# Reshaping a Small Helical Binder Against a Bacterial M52 Peptidase

The target is a bacterial member of the Peptidase M52 family, whose well-known members help mature hydrogenase enzymes. The binder is a 66-residue minibinder built from four helices. Structures and binding effects here are all computed from models, and none has been tested in the laboratory.

Target sequence: MSETLILGVGNTLLSDEGAGVHAMHYMQTHNPDLADTEFLDAGTLSFTLADDIASATNLIIFDAAQLDAEAGAVRVFENDELDNFLRFGRRSVHEVGFADLMDIARLQDCLPLNRALIGIQPGNLGWGEHAGAAVQAAFPVAADYATSLIRKWSLRKPAGPEQGTTVARQ

Starting binder sequence, the first parent sequence: SNVARLRYLFENYPDFLARFAKLKGFDSADEMFDYVTDVDNYPSREAYERYLETLIGLLQKAFASQ

In silico complex, binder last:
Amino acid sequence: MSETLILGVGNTLLSDEGAGVHAMHYMQTHNPDLADTEFLDAGTLSFTLADDIASATNLIIFDAAQLDAEAGAVRVFENDELDNFLRFGRRSVHEVGFADLMDIARLQDCLPLNRALIGIQPGNLGWGEHAGAAVQAAFPVAADYATSLIRKWSLRKPAGPEQGTTVARQ
Amino acid sequence: SNVARLRYLFENYPDFLARFAKLKGFDSADEMFDYVTDVDNYPSREAYERYLETLIGLLQKAFASQ
């Protein structure tokens, strides 16, 4: 399993579809040589993602988020901020699918050591499969935040010999 | 029948599901069960059934690894 897992998520956490998947694809296309990194289009929530999440040391999630900001704004929720973001709205069942994955991973002591959500503020609704111009302009910004996180995390805890393989811990 | 499947899990794994419910901000497993099985908390019956199937799958997978 790769050391870093990058997930593009559709609408499982938020109201706007597609921005997370588009940002992930942008990052993947513009960073073809990232070591020990796997990109997954999560689309809709699947319980099979539980294994991928539990096996990753580093987790980055791209998703559309209501940030109370202008369209295309990008915000990073790292570690405890991500955990708190997922627990907000204690009784919100439509957001719980991904939060359930993370809570189960935590209870099994398999929560990724480093984890972040990169949220992109959606614009006006009523559009097909294409994000609006402001949201599209956010994809490079979101990708830069993600690569900066990966760099920061690798400096903090170097993995032994430079092998490019992450060993899963159960 | 998803309600029945989920109730079976809650009855047979009470300690895990009590901890799970607490992480999610419920006071007990019973409170969580009542909340997630209330169709009125969902935008549609389809969303309700899909969520329950996903949760049941996650829990079954977690319990199979023990």

The site on the target is mostly helical. One part, around F47, A50 and D51, sits beside a short loop holding L45 and S46. The other runs from V93 through V96, G97, D100, L101, D103 and I104 to L107 and Q108, with R87 and R106 nearby. It is greasy ground edged with charge: D51, D100 and D103 are acidic, while R87, R91 and R106 are basic.

In the starting model, the binder met this surface mainly with helices 2 and 4. From helix 2, F16, R19, F20 and L23 lay against the target's L107, and K24 formed salt bridges with the target's D100 and D103. From helix 4, Y51 touched the target's V96, L58 sat against F47 and L101, and K61 paired with D51. Helix 3 and the loops added E31, Y35, F26 and Y42, which reached the target's R91 and V93.

In each round, one or more edits were made to the parent sequence, the best design so far. An edit was kept only if the predicted binding improved.

## Round 1: F to V at position 20, G to E at position 25

F20, on helix 2, rested on the target's D100, D103, I104 and L107. G25, in the loop after that helix, had no steady contact with the target. The round shortened the first to valine and gave the second an acidic side chain.

Carrying both edits, the binder was probably far weaker than the parent sequence, which stayed in place. The model could not settle on a reliable pose, so there are no new contacts to read. Valine is much smaller than phenylalanine and may have left the greasy patch poorly filled, but G25E came with it and the two cannot be separated.

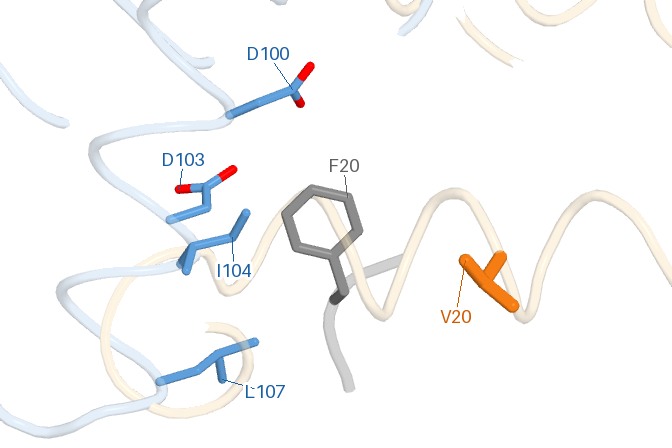
F20V laid onto the parent's pose, near the target's D100, D103, I104 and L107; the old side chain is gray, the new one orange and the target's residues blue. Only one of the repeated predictions is pictured each time, with dashes for its possible hydrogen bonds; the text goes by what most predictions agree on, which may be fewer bonds.

## Round 2: A to F at position 62

A62, near the end of helix 4, made only slight contact with the target's I104 and Q108. Phenylalanine put a large aromatic ring there.

The predicted change in binding was essentially none, and the parent sequence was kept. The new ring did settle against I104 and Q108, and Y51 and L55 of the binder moved onto the target's D100. Against that, S65 lost its hydrogen bond to Q108 and Y35 its contact with V93. Gains and losses may simply have offset each other.

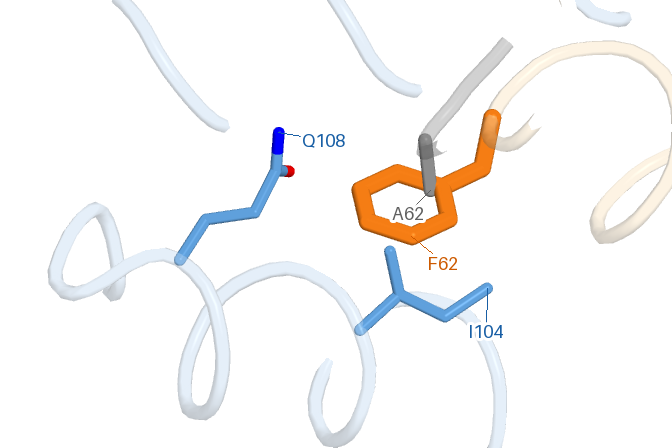
A62F beside the target's I104 and Q108.

## Round 3: R to V at 19, F to E at 26, G to I at 57, L to P at 58

R19 lay on the target's L107 and F26 on its R91. On helix 4, G57 only grazed F47, while L58 sat firmly against F47 and L101. All four were changed together.

The modelled interaction lost a great deal of strength against the parent sequence, which remained unchanged. No dependable pose came out of the prediction. Proline tends to disrupt a helix, so L58P is a likely contributor, though the other three edits may have done harm as well.

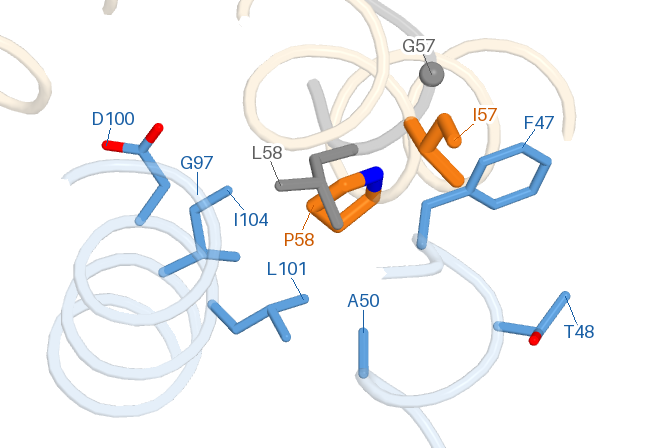
L58P and G57I laid onto the parent's pose, near the target's F47, T48, A50, G97, D100, L101 and I104.

## Round 4: K to R at position 22

K22, on helix 2, had no steady contact with the target. Arginine kept the positive charge on a longer, differently shaped side chain.

With this edit introduced, predicted binding improved, and K22R became part of the parent sequence. The new arginine did not touch the target either. The differences lay elsewhere in the binder: L23 reached the target's R87, L55 reached D100 and L59 reached I104, while S65 lost its hydrogen bond to Q108. Why a residue without contacts should help is not explained by the model.

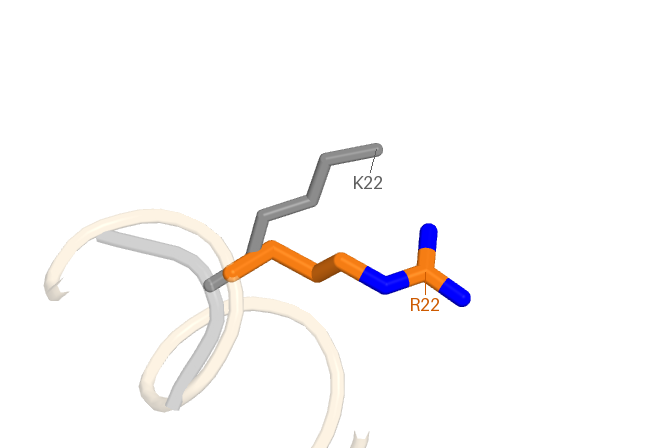
K22R, with no target residue close enough to be drawn.

## Round 5: K to R at 24, V to A at 36, L to F at 55, L to K at 58

K24 held salt bridges to the target's D100 and D103. V36, on helix 3, made no steady contact. L55 sat on D100, and L58 on F47, D100 and L101. This round altered all four.

The binder bearing these edits underperformed the parent sequence by a wide margin in the predictions, and none was kept. Again the pose was unreliable. Placing lysine's charge where L58 had met F47 and L101 probably suited that greasy spot badly, but the share owed to each edit is unknown.

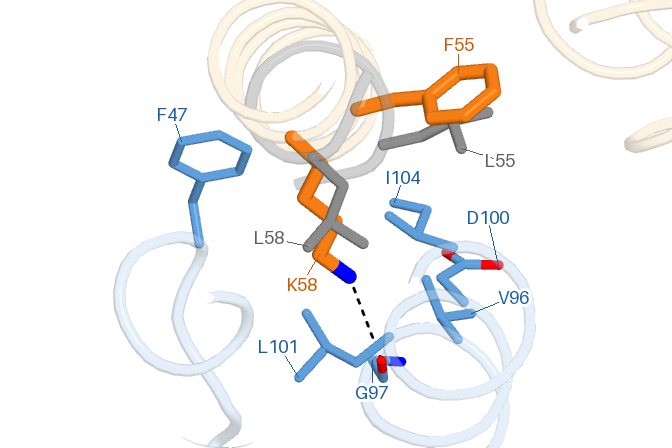
L58K and L55F near the target's F47, V96, G97, D100, L101 and I104.

## Round 6: E to D at position 11

E11, on helix 1, lay away from the target. Aspartate has the same charge on a side chain one carbon shorter.

Carrying this edit, the binder was probably weaker than the parent sequence, so E11 stayed. D11 made no contact with the target. Other binder residues shifted: Y51 gave up its hydrogen bond to the target's D100 and moved toward V93 and H94, and F20 lost its contact with D100. Those shifts accompanied the loss, but how position 11 would cause them is unclear.

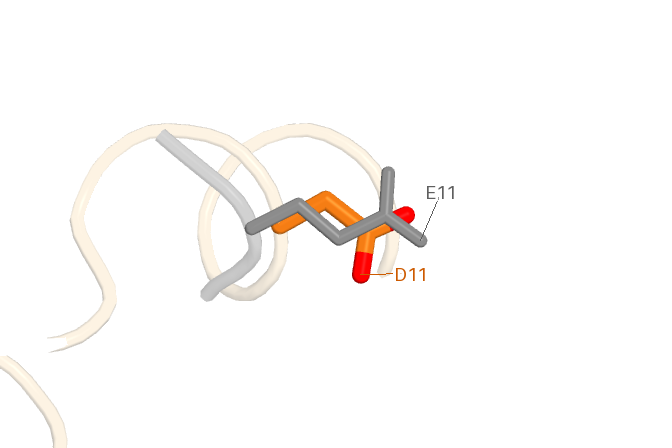
E11D, with no target residue close enough to be drawn.

## Round 7: F to E at position 26, L to V at position 58

F26 no longer had a steady contact in the current parent sequence. L58 still packed against the target's F47, D100 and L101. The round made the first acidic and trimmed the second to valine.

The predicted change in binding was a large decrease, and both edits were dropped. E26 touched nothing on the target. V58 kept F47 and L101 and picked up I104, but lost D100, as did K24's packing and L55. Valine's smaller side chain may have filled the site less well, although F26E shares any blame.

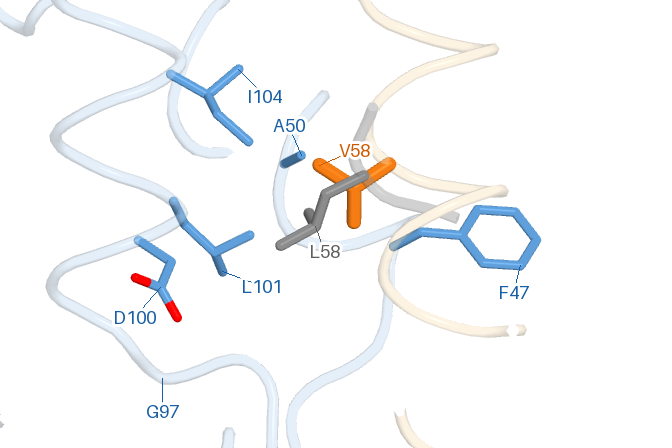
L58V near the target's F47, A50, G97, D100, L101 and I104.

## Round 8: L to M at position 23, L to E at position 59

L23 was nestled among the target's R87, D103, R106 and L107, and L59 touched I104. Methionine is a more flexible greasy side chain, while glutamate brings a negative charge.

The interaction made by this variant was predicted to lose much of its strength against the parent sequence, which was retained. The model gave no trustworthy pose. A charge facing the greasy I104 is a plausible problem, but the two edits were never tried apart.

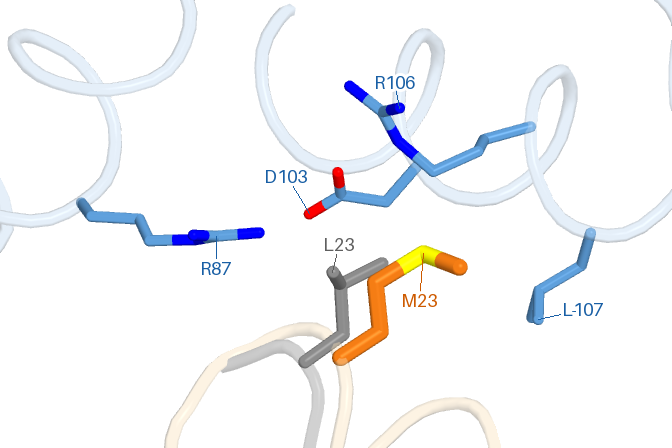
L23M near the target's R87, D103, R106 and L107.

## Round 9: L to Y at position 58

L58 was altered alone this time, with its contacts to the target's F47, D100 and L101 at stake. Tyrosine is larger, aromatic and partly polar.

When it was introduced into the parent sequence, predicted binding was badly weakened, and L58 stayed. Y58 did find partners, with a hydrogen bond to the backbone of the target's S46 and packing on S46, F47, A50 and L101. Even so, L23 lost R87 and K61 lost A50. The likely reason is size: the bulkier ring seems to have displaced a side chain that already fitted.

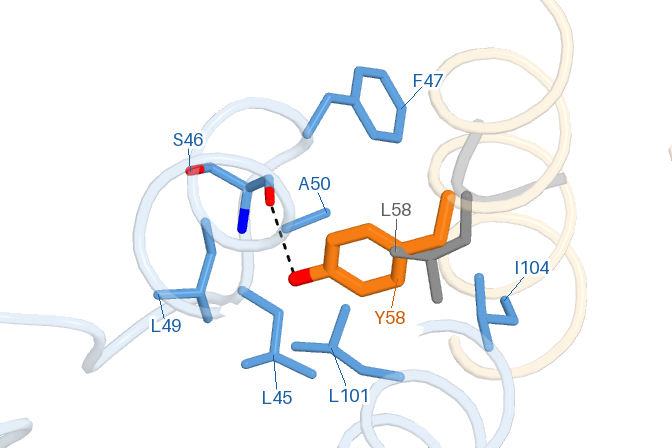
L58Y near the target's L45, S46, F47, L49, A50, L101 and I104.

## Round 10: F to L at position 20

F20 still covered the target's D100, D103, I104 and L107. Leucine is also greasy, but smaller and without a ring.

The binder bearing this edit performed about like the parent sequence in the predictions, and F20 was kept. L20 held on to D103, I104 and L107 and lost only D100. Keeping a fairly large greasy side chain there was probably enough to preserve most of the fit.

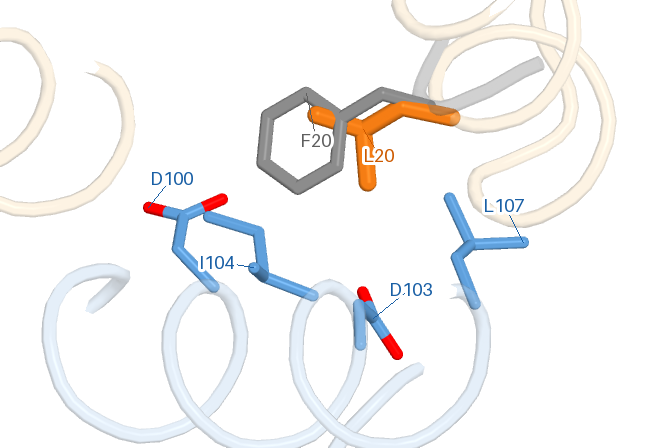
F20L near the target's D100, D103, I104 and L107.

## Round 11: Y to F at position 51, L to I at position 55

Y51 packed on the target's V96 and D100 and also hydrogen-bonded to D100. L55, one turn along helix 4, touched D100 too. Phenylalanine removed the hydroxyl group, and isoleucine changed the shape of the second side chain.

Carrying both edits, the binder was probably weaker than the parent sequence, and neither was adopted. F51 turned to V93, E95 and V96, and I55 to V96, so both left D100. S65 regained a hydrogen bond to Q108, while F20 lost D100 and L23 lost R87. The contacts do not show which edit mattered more.

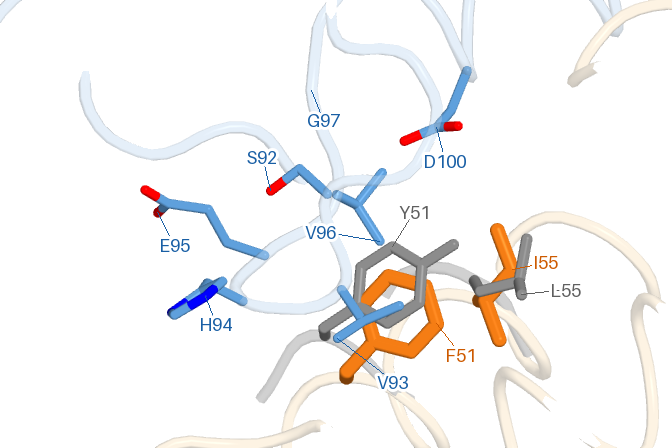
Y51F and L55I near the target's S92, V93, H94, E95, V96, G97 and D100.

## Round 12: R to Q at 5, F to Y at 16, Y to F at 42, T to V at 54

R5 had no steady contact. F16 packed on the target's I104 and L107, Y42 on V93, and T54 brushed L45 and G97. All four changed at once.

The predicted change in binding was a large decrease, and the parent sequence stood. Y16 kept L107 but lost I104, F42 still met V93, and V54 made only light contact with F47, V96 and G97. A hydroxyl group on residue 16 may have suited the greasy surface less well, but such modest changes do not account for so large a loss.

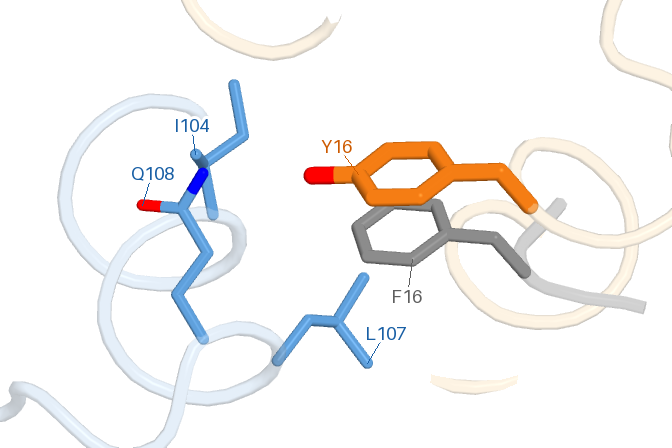
F16Y near the target's I104, L107 and Q108.

## Round 13: L to A at position 23

L23, which touched the target's R87, D103, R106 and L107, was cut back to alanine with nothing else changed.

This variant's interaction was predicted to lose much of its strength against the parent sequence, and L23 was retained. A23 only grazed D103. K24 lost its salt bridge with D103, and Y51 lost its hydrogen bond to D100. Alanine is probably too small to fill the space that leucine had occupied.

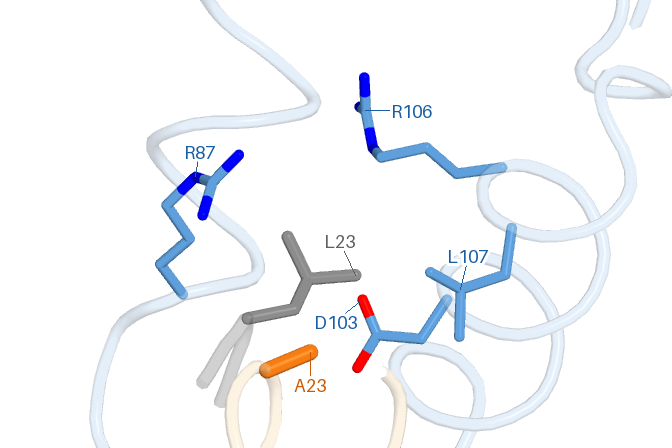
L23A near the target's R87, D103, R106 and L107.

## Round 14: R to E at position 50, T to I at position 54

R50, at the start of helix 4, made no steady contact, and T54 only skimmed the target's L45 and G97. The first edit reversed a charge, and the second replaced a polar side chain with a greasy one.

With the pair introduced, predicted binding improved, and both edits joined the parent sequence. E50 packed on V93 and hydrogen-bonded to H94, while I54 lightly touched V93, H94 and G97. Y51 also gained V93, though L23 lost R87. The new polar link to H94 may have helped, but the gain belongs to the pair.

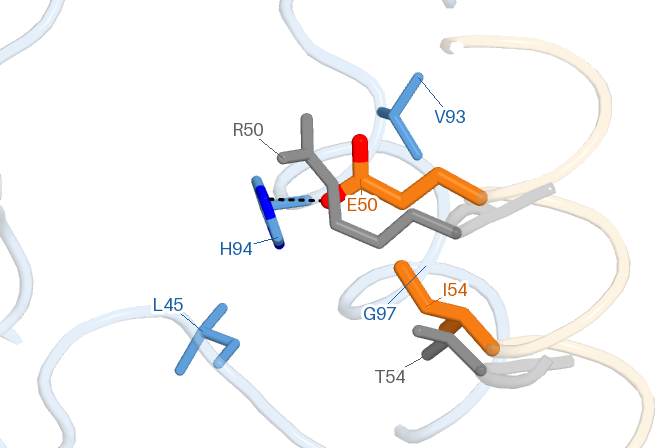
R50E and T54I near the target's L45, V93, H94 and G97.

## Round 15: F to Y at position 20

F20 again packed on the target's D100, D103, I104 and L107. Tyrosine kept the ring and added a hydroxyl group.

In the predictions, the binder bearing this edit underperformed the parent sequence, so F20 remained. Y20 gained a hydrogen bond to D100 and kept I104 and L107, but no longer packed on D103. The added polarity probably cost more in this greasy setting than the new bond returned.

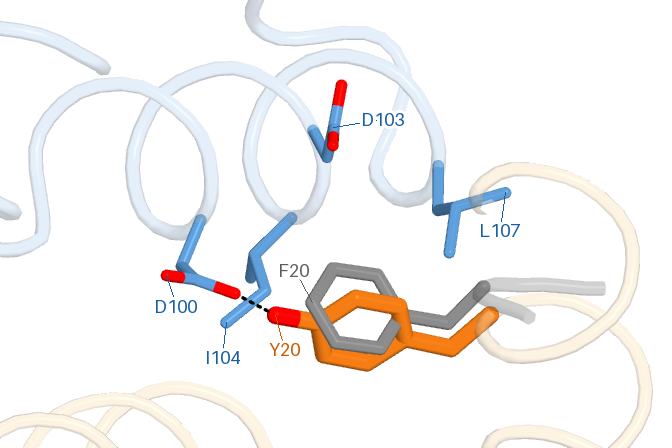
F20Y near the target's D100, D103, I104 and L107.

## Round 16: F to L at 20, L to R at 23, V to I at 36, K to R at 61

F20 and L23 were both packed into the target's helical surface. V36 had no steady contact, and K61 held a salt bridge with D51. This round changed all four.

Carrying them, the binder was probably weaker than the parent sequence, and none was kept. R23 formed a salt bridge with D103 but sat close to R87 and R106, which carry the same charge. L20 lost D100, I36 grazed V93, and R61 kept D51 while adding F47 and T48. Repulsion around R23 is a reasonable suspect, though not an isolated one.

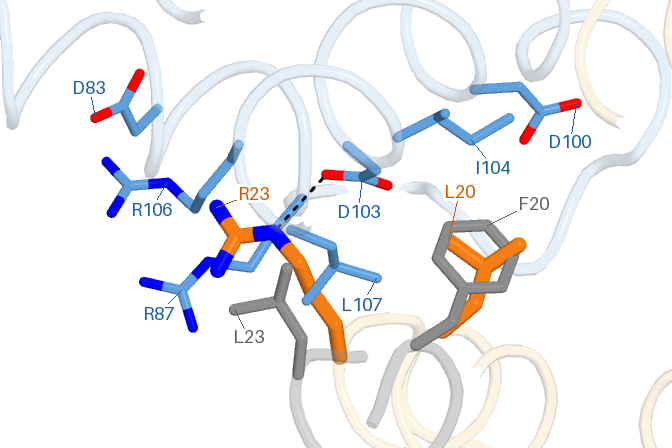
L23R and F20L near the target's D83, R87, D100, D103, I104, R106 and L107.

## Round 17: A to V at position 62

In the current parent sequence, A62 made a hydrogen bond to the target's Q108 through its backbone. Valine is a modestly larger greasy side chain.

The predicted change in binding was a decrease, and A62 stayed. V62 packed on I104, but the backbone bond to Q108 was gone. R19 gained a hydrogen bond to the backbone of L107, and L58 gained I104. Losing the link to Q108 may explain part of the result, since the new contacts alone would suggest a gain.

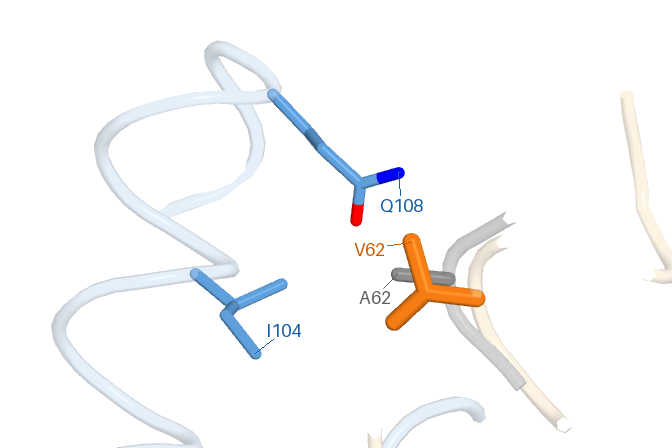
A62V near the target's I104 and Q108.

## Round 18: K to R at position 24, G to V at position 57

K24 bridged the target's D100 and D103, and G57 lightly touched F47. Arginine kept the positive charge at 24, while valine added bulk at 57.

The modelled interaction lost strength against the parent sequence, and both edits were set aside. R24 kept its salt bridge with D100 but not with D103, and it came near R91, another positive charge. V57 packed on F47. The poorer charge pairing at 24 may have outweighed the added packing, but G57V was not tested alone.

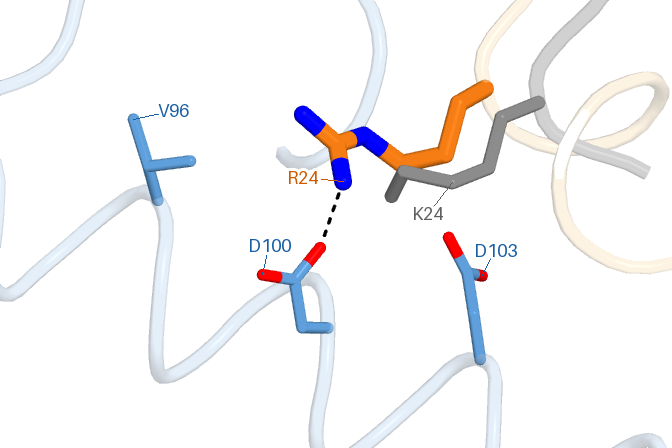
K24R near the target's V96, D100 and D103.

## Round 19: D to N at 38, P to E at 43, Y to I at 51, K to H at 61

D38 and P43, both in loops, had no steady contact. Y51 packed on the target's V93, V96 and D100 and hydrogen-bonded to D100, and K61 held its salt bridge with D51. All four were replaced.

When they were introduced, predicted binding improved, and all four entered the parent sequence. N38 and E43 still touched nothing. I51 gave up D100 but kept V93 and V96, H61 hydrogen-bonded to D51 and packed on F47 and D51, and I54 gained L45. Isoleucine suits the greasy valines, which may have helped, but the credit cannot be divided.

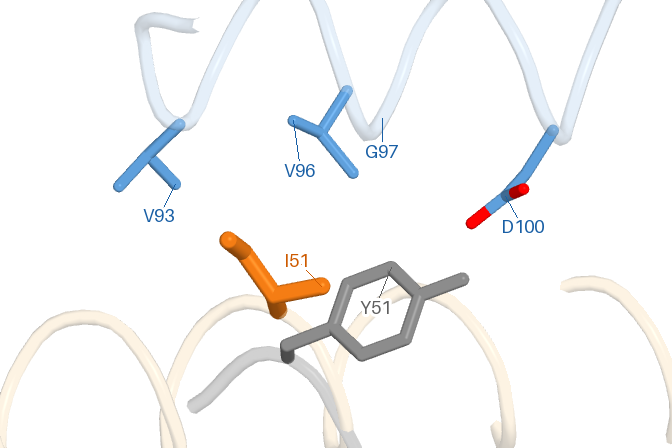
Y51I near the target's V93, V96, G97 and D100.

## The best design

The design from the last round was the overall best, predicted to bind far more strongly than the starting one. It carries K22R, D38N, P43E, R50E, Y51I, T54I and K61H.

Final binder sequence: SNVARLRYLFENYPDFLARFARLKGFDSADEMFDYVTNVDNYESREAYEEILEILIGLLQHAFASQ

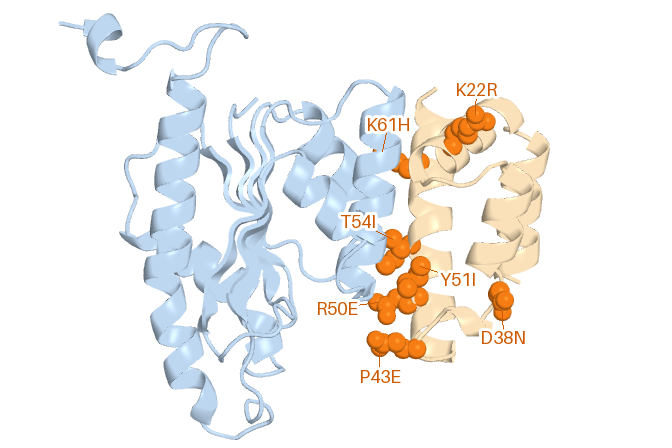
The whole final complex, with the target in pale blue, the binder in pale orange, and the side chains that differ from the start as orange spheres.

## What this target wants from a binder

The predictions favor a binder that lays two helices over the target's surface, with greasy side chains in the middle and well-placed charges at the edges.

On helix 2, position 23 wants leucine. Alanine alone was heavily penalized, and methionine and arginine appeared only in losing groups. Position 20 wants a large greasy side chain: phenylalanine and leucine were nearly interchangeable when tested singly, while tyrosine was worse. F16 supports the same patch, over the target's I104 and L107. Lysine at 24 pairs with D100 and D103, and both groups containing arginine there lost.

On helix 4, position 58 wants leucine, to meet the target's F47, D100 and L101. Tyrosine alone was much worse, and proline, lysine and valine all fell in losing groups. Greasy side chains also sit well at 51, 54, 55 and 59, though isoleucine at 51 and 54 was favored only as part of winning groups. At 61, the side chain should reach D51, as lysine and histidine both did. Glutamate at 50 can meet V93 and H94, but its own share of the gain is unknown. Position 62 is best left small, since phenylalanine brought nothing and valine cost something.

What to avoid, then, is shrinking the central greasy residues, placing charge among them, or bringing positive charge close to the target's arginines. Some effects remain unexplained: K22R helped and E11D hurt, yet neither residue touched the target. Positions away from the interface deserve testing too, preferably one at a time.